Interviewer: The starting design is a nanobody against a UspA domain-containing protein.

The target: MFQKILIANDGSDCAFKALRAAVKLARRSGAELHQLSVEEHLPHYAATVGEVIEKQLEDQRYFEKVAEESKQIAADESVRLTCHILPGHEVETVVRFAEENHFDLLVIGHKGHSKIWPFHMGSTASKIADHVKCSLLIVQ

The nanobody: QVQLVESGGGLVRTGGSLRLSCAASGSSIGDLAVKWYRQAPGLQREWIATIFSDGSTNYASSVEGRFTGSRENEETVYLYLNNLEPEDTAVYYCEVKDPDLYKSYWGQGTQVTVSS

Predicted starting complex, target first:
């Protein structure tokens, strides 16, 4: 069935729910499981250089903690999880990473922490659904 | 029912090394992931490593590069602790979880003390 599964995780509750589903799928199928978190650098009206540097460090620490928690969740089901943290535009980076690394299933939550569009189904999830070329699982 | 026993702890100087073992009795743990935790005095138990049935591993960032896990056989896994620092002083525990029963089995712990 699926042999290589990617889960996109922005640290939201919805993303962790999606991770738990992806972990159970990987356990049952024996699939290789990877997680991608994207450090999105949006245009920002910064007051000081110090505030910009502090924000970047906070983002880095945030996704490191997301990866640590994700590995523990996967270990509870005896599933190895490989975590990737990459900078870039969230939709473009997820779609490109899935295609370039030959994932056959992408798993996402239906909402995330995106600050661009918090309406109904998250705008990130909708755009990923429009552009991804592998199978997509949206976890609600 | 699985019974786990940790061993290999002791007193070691900063920069030293130890090999901890987690040995099962009562049944095989060859098909189960083995997780290592540690608990320093007054702190919460901290996950530090997982050794999967195929021998692959995941580590917490606090120990990655210094600690190495390996599976010896169907009953025993090791955790090699290298470049130990006083902050590594803790009781070290192993755990296996049966995902079909959602039941965890823990050992009694083994004390590691790192002196300066």
């Amino acid at each position: 069935m699926f042999q290589k599964i990617l889960i996109a995780n922005d640290g939201s509750d919805c993303a962790f729910k999606a991770l738990r589903a992806a972990v159970k799928l990987a356990r049952r199928s024996g699939a290789e499981l990877h997680q991608l978190s994207v450090e999105e650098h949006l245009p920002h009206y910064a007051a000081t250089v110090g505030e910009v540097i502090e924000k970047q460090l906070e983002d880095q620490r945030y996704f490191e903690k997301v990866a640590e928690e994700s590995k523990q969740i996967a270990a509870d089901e005896s599933v190895r999880l490989t975590c990737h943290i990459l900078p870039g535009h969230e939709v473009e980076t997820v779609v490109r990473f899935a295609e370039e690394n030959h994932f056959d299933l992408l798993v996402i939550g239906h909402k995330g922490h995106s600050k661009i569009w918090p309406f109904h189904m998250g705008s990130t999830a909708s755009k990923i659904a429009d552009h991804v070329k592998c199978s997509l699982l949206i976890v609600q | 029912q699985v019974q786990l026993v940790e061993s290999g702890g002791g007193l070691v100087r900063t920069g030293g090394s130890l090999r901890l073992s987690c040995a099962a009795s009562g049944s095989s743990i060859g098909d189960l992931a083995v997780k290592w935790y540690r608990q320093a005095p007054g702190l919460q138990r901290e996950w530090i490593a997982t050794i999967f049935s195929d021998g692959s591993t995941n580590y917490a960032s606090s120990v990655e590069g210094r600690f190495t896990g390996s599976r010896e056989n169907e009953e025993t896994v090791y955790l090699y602790l290298n470049n130990l620092e006083p902050e590594d002083t803790a009781v070290y525990y192993c755990e296996v979880k049966d995902p079909d029963l959602y039941k965890s089995y823990w050992g009694q712990g083994t004390q590691v003390t790192v002196s300066s």

How does it sit?

Designer: Numbering sequentially along each chain, its CDR2 lays Phe52 against the target's Ser78, Val79 and Arg80 loop, Thr50 against helical Ala75, and Asn58 against Lys71. In CDR1, Ala33 touches target Ser78 and Lys35 forms a salt bridge with Asp76. Framework Trp47 rests on target Lys71 and Gln72. None of these binders has been made or tested, so all structures and outcomes are predictions.

Interviewer: What does Phe52Ile/Ser56Ala do to predicted affinity?

Designer: Reduces it. The mutant has no reliable pose. It removes both the ring against the target loop and a hydroxyl near Arg80, so neither mutation takes the blame alone.

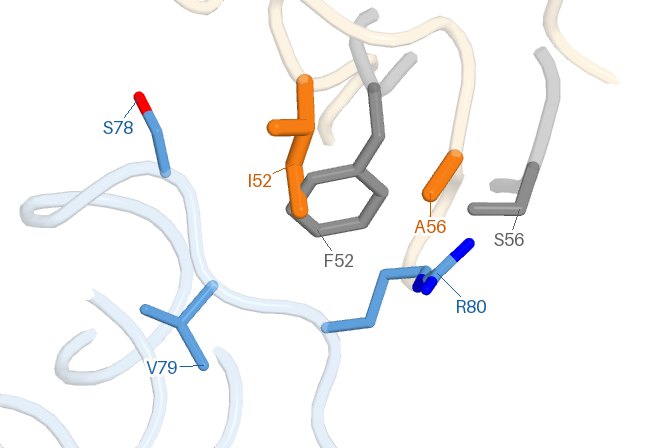
Phe52Ile/Ser56Ala beside target Ser78, Val79 and Arg80, with old side chains gray, new ones orange and target residues blue. The close-ups each come from a single predicted structure, whose polar contacts are dashed; the text follows the consensus of the predictions, so the two can differ.

Interviewer: Is Phe52Tyr predicted to bind more strongly or more weakly?

Designer: More weakly. Tyrosine keeps the ring and adds a hydroxyl, but the mutant's placement is uncertain, so contacts cannot explain the loss.

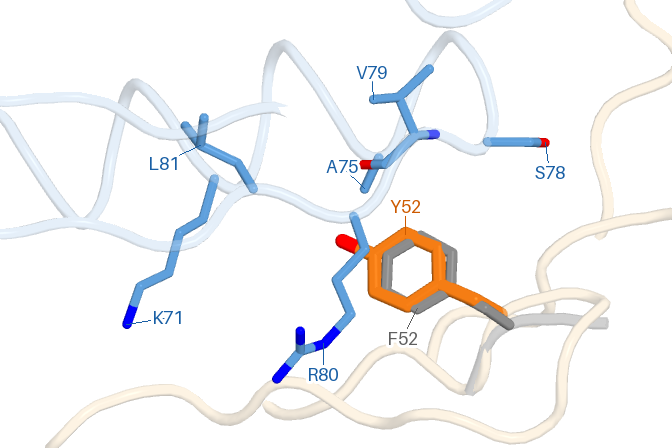
Phe52Tyr laid onto the earlier pose, near target Ala75 and Ser78 through Leu81.

Interviewer: What affinity change is expected for Phe52Leu?

Designer: A decrease, with no dependable pose. Leucine is hydrophobic too, but its branched shape may cover the target loop less well than a flat ring.

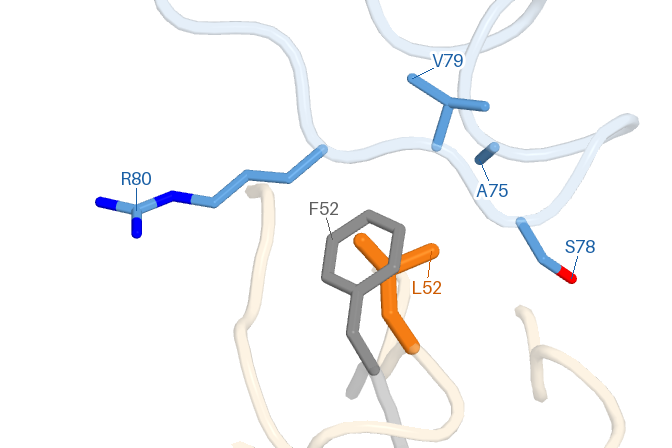
Phe52Leu beside target Ala75, Ser78, Val79 and Arg80.

Interviewer: How does Phe52Tyr/Asn58Tyr affect modelled binding?

Designer: It weakens it. The side chains facing the target's loop and Lys71 both grow, and without a settled pose their effects cannot be separated.

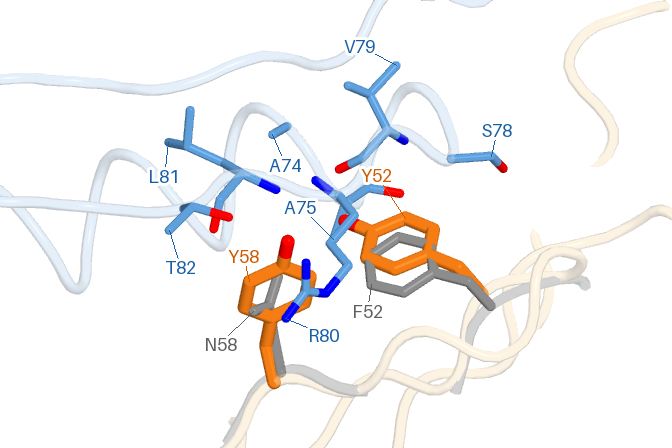
Phe52Tyr/Asn58Tyr laid onto the earlier pose, near target Ala74, Ala75 and Ser78 through Thr82.

Interviewer: Does Phe52Asn make a stronger binder or a weaker one?

Designer: A weaker one, by prediction. Its position is unresolved, but a small polar amide plausibly cannot replace the ring's packing on the loop.

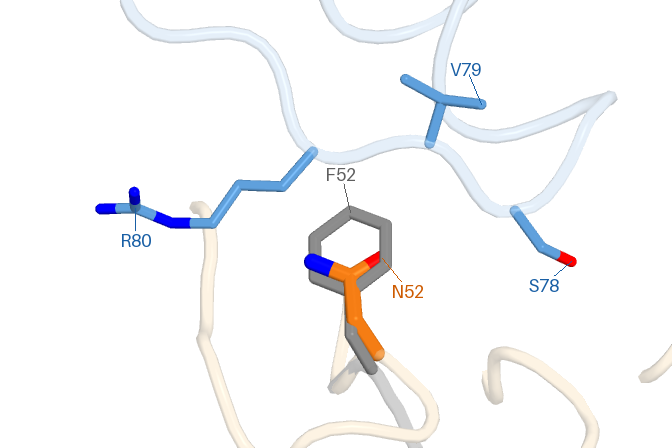
Phe52Asn laid onto the earlier pose, beside target Ser78, Val79 and Arg80.

Interviewer: What is expected of affinity with Ser56Gly/Asn58Thr?

Designer: A decrease, and no clear placement. Glycine might loosen CDR2 near target Arg80, or threonine might fit less well against Lys71.

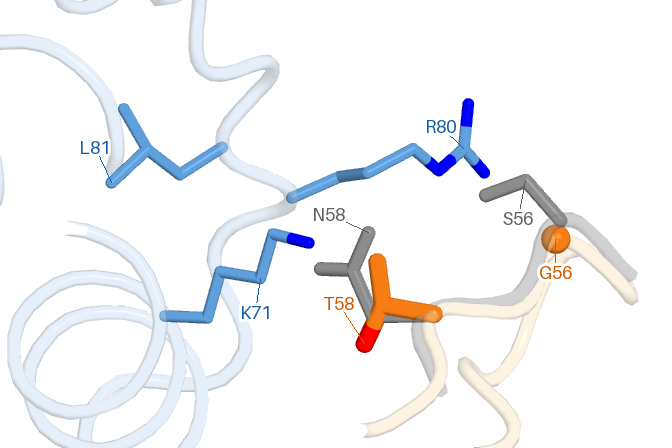
Ser56Gly/Asn58Thr beside target Lys71, Arg80 and Leu81.

Interviewer: What does Leu32Tyr do to computed affinity?

Designer: Raises it, and this becomes the working design. Neither residue at this CDR1 position steadily touches the target. Elsewhere, binder Thr57 gains a backbone hydrogen bond to target Arg80, and CDR3's Lys97 gains a salt bridge to Asp76. Tyrosine may act indirectly, by settling the binder's loops.

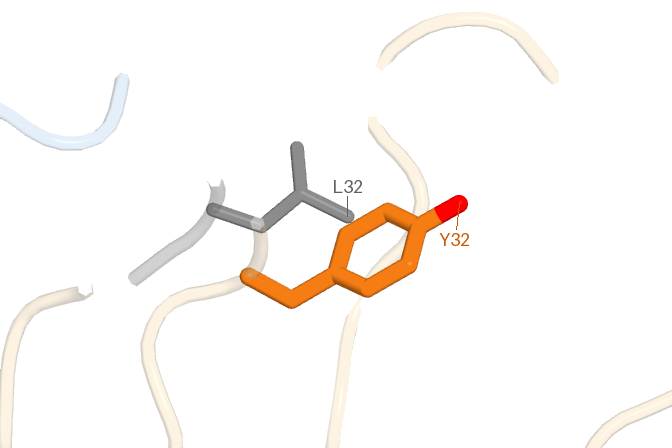
Leu32Tyr, with no target residue close enough to draw.

Interviewer: Is Thr57Asn/Lys97Asp stronger or weaker than that working design?

Designer: Far weaker in the prediction, with no trustworthy pose. Aspartate replaces the lysine paired with target Asp76, probably turning attraction into repulsion. The mutation at 57, whose backbone bonds to Arg80 in the working design, may contribute too.

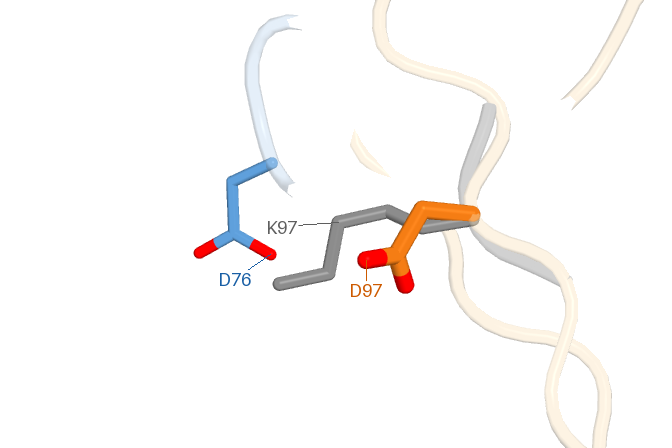
Lys97Asp laid onto the earlier pose, beside target Asp76.

Interviewer: What affinity change is expected from Phe52Tyr with Tyr32 present?

Designer: A large decrease. Phe52 now covers target Ala75 as well as the loop, while the mutant cannot be placed reliably, leaving the cause open.

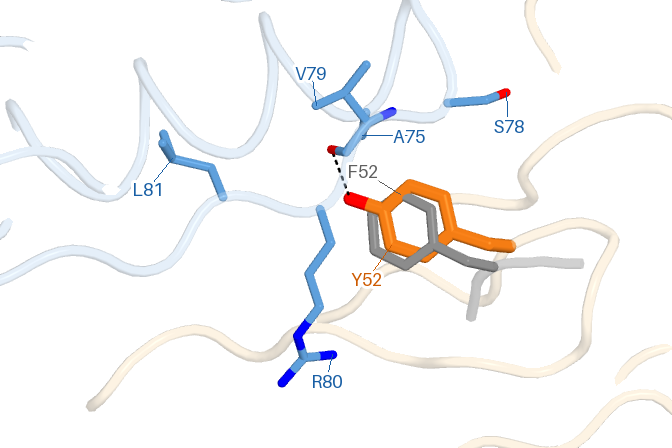
Phe52Tyr beside target Ala75 and Ser78 through Leu81.

Interviewer: What does Tyr32Lys do to predicted affinity?

Designer: Lowers it, and the pose becomes uncertain. There is no steady target contact to lose here, so perhaps flexible, charged lysine supports CDR1 less well than tyrosine.

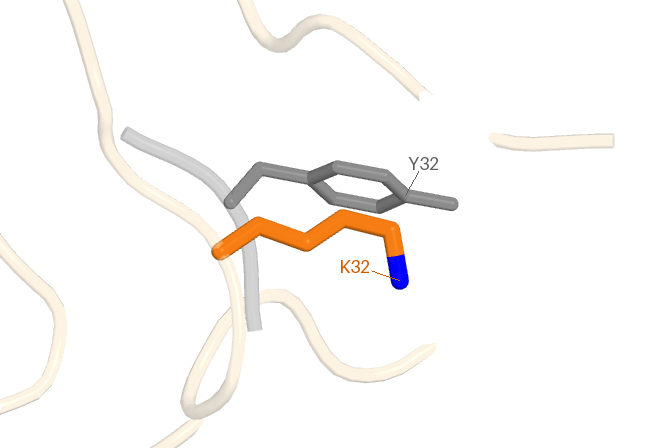
Tyr32Lys, with no target residue near enough to show.

Interviewer: Is Thr50Phe modelled as tighter or weaker?

Designer: Much weaker. Threonine lies against Ala75 on the target helix. No convincing pose emerges for the mutant, and I suspect there is too little room for a ring.

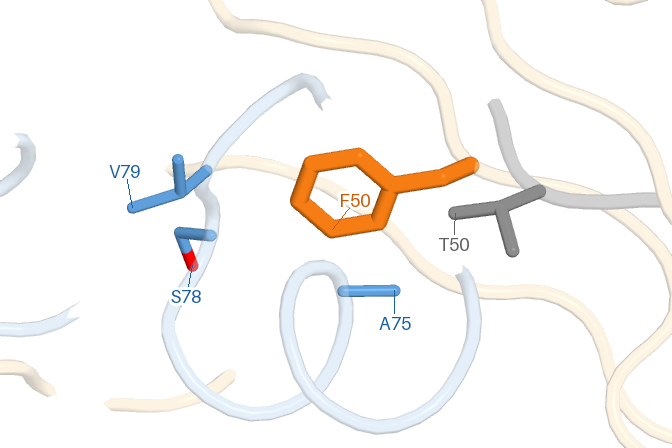
Thr50Phe beside target Ala75, Ser78 and Val79.

Interviewer: What is the expected affinity change for Ser56Arg?

Designer: A decrease. Serine only grazes target Arg80. Arginine could bring like charges together there, though the mutant's arrangement is unclear.

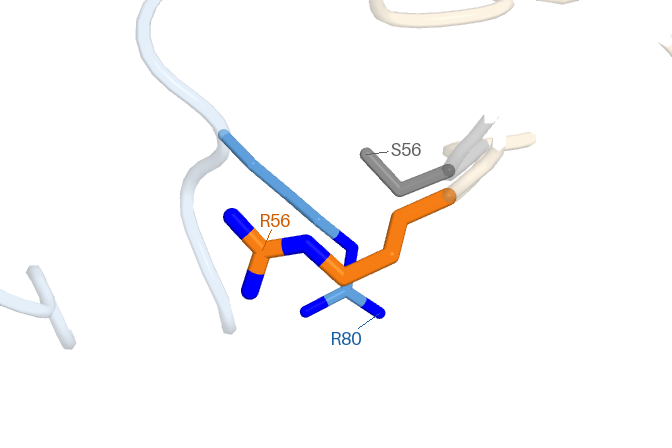
Ser56Arg beside target Arg80.

Interviewer: What does Phe52Ile alone do to the working design's computed affinity?

Designer: Reduces it sharply, leaving no dependable pose. As with leucine, a branched chain seems a poor substitute for a ring across target Ala75 and the loop.

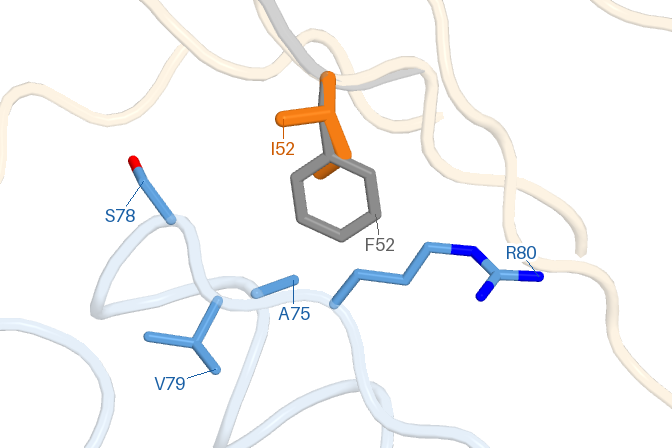
Phe52Ile laid onto the earlier pose, near target Ala75, Ser78, Val79 and Arg80.

Interviewer: Which describes Thr50Asn, stronger or weaker?

Designer: Far stronger, by prediction, so it joins Tyr32 in the working design. Asparagine touches target Ala75, as threonine does. Binder Ala33 gains a backbone hydrogen bond to target Ser78, and Ser56 settles against Arg80. However, binder Thr57 loses its bond to Arg80, and binder Glu95 approaches the similarly charged Asp76. A compact amide may seat the interface better, but these mixed changes don't fully explain so large a gain.

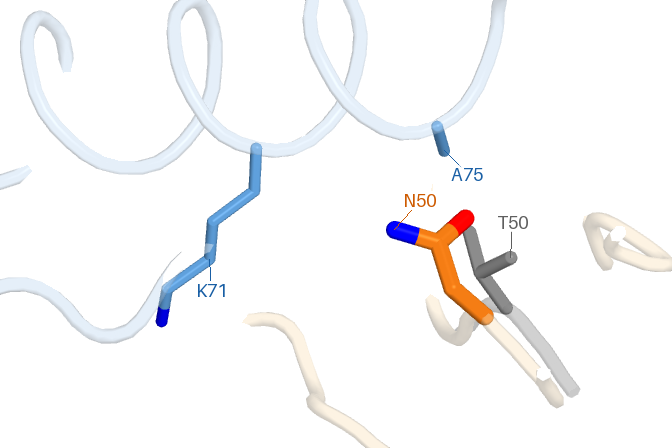
Thr50Asn beside target Lys71 and Ala75.

Interviewer: With Asn50 in place, what affinity change is expected for Phe52Tyr?

Designer: A large decrease. Tyrosine still lies against target Ala75, Val79 and Arg80, but both it and binder Ala33 lose their packing on Ser78. That suggests a looser hold on the start of the loop.

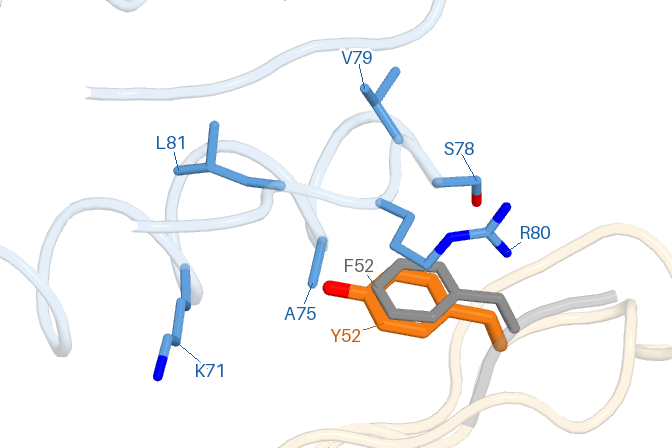
Phe52Tyr beside target Lys71, Ala75 and Ser78 through Leu81.

Interviewer: What does Phe52Tyr/Ser56Phe do to predicted affinity?

Designer: Raises it, and both mutations enter the working design. Tyr52 keeps all of phenylalanine's packing, including target Ser78, and hydrogen bonds to the backbone of Val79. Phe56 gives up serine's hydrogen bond to target Arg80 but lies against that residue, while binder Asp54 gains a salt bridge to it. Aromatic faces suit arginine's flat, charged group. Since Phe52Tyr alone is harmful, Phe56 may help position the loop for tyrosine, but no mutant shows what Ser56Phe does alone.

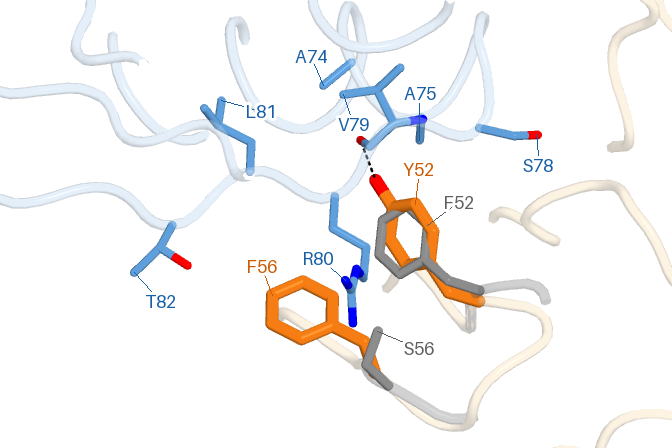
Phe52Tyr/Ser56Phe beside target Ala74, Ala75 and Ser78 through Thr82.

Interviewer: Is Lys97Arg stronger or weaker than the working design?

Designer: Neither; predicted binding is about equal, so Lys97 stays. Arginine still touches target Asp76 but lacks the salt bridge. Keeping a positive charge nearby may be enough.

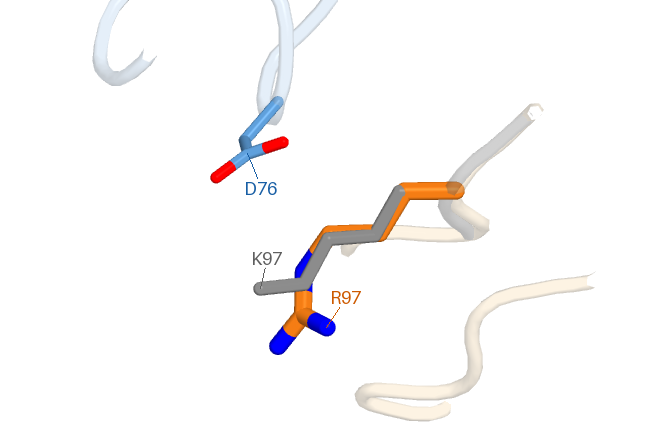
Lys97Arg beside target Asp76.

Interviewer: Which design is best overall?

Designer: Leu32Tyr/Thr50Asn/Phe52Tyr/Ser56Phe, predicted to bind far better than the start, with a confidently modelled interface.

Its sequence: QVQLVESGGGLVRTGGSLRLSCAASGSSIGDYAVKWYRQAPGLQREWIANIYSDGFTNYASSVEGRFTGSRENEETVYLYLNNLEPEDTAVYYCEVKDPDLYKSYWGQGTQVTVSS

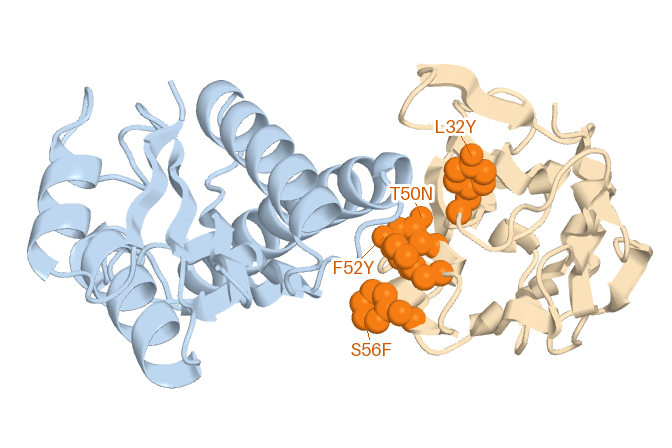
The whole final complex, with the target pale blue, the binder pale orange and side chains that differ from the start as orange spheres.

Interviewer: What does this target want from a binder?

Designer: The predictions favor an aromatic ring at binder position 52, covering target Ala75 and the Ser78 to Arg80 loop. Phenylalanine is preferred there unless Phe56 accompanies tyrosine, an arrangement in which Phe56 and Asp54 both engage target Arg80. They favor compact, polar asparagine at 50, which in the final design bonds to the backbone of target Lys71, and tyrosine at 32, apparently for indirect support.

The favored interface also keeps positive side chains at 35 and 97 facing target Asp76. Binder Trp47 lies along the helix and Asp100 pairs with target Arg27, though no mutant probes those residues or Lys35.

The predictions disfavor aliphatic or small polar residues at 52, a bulky ring at 50, and positive charge at 32 or 56. Negative charge at 97 is probably also best avoided, although that evidence comes from a double mutant.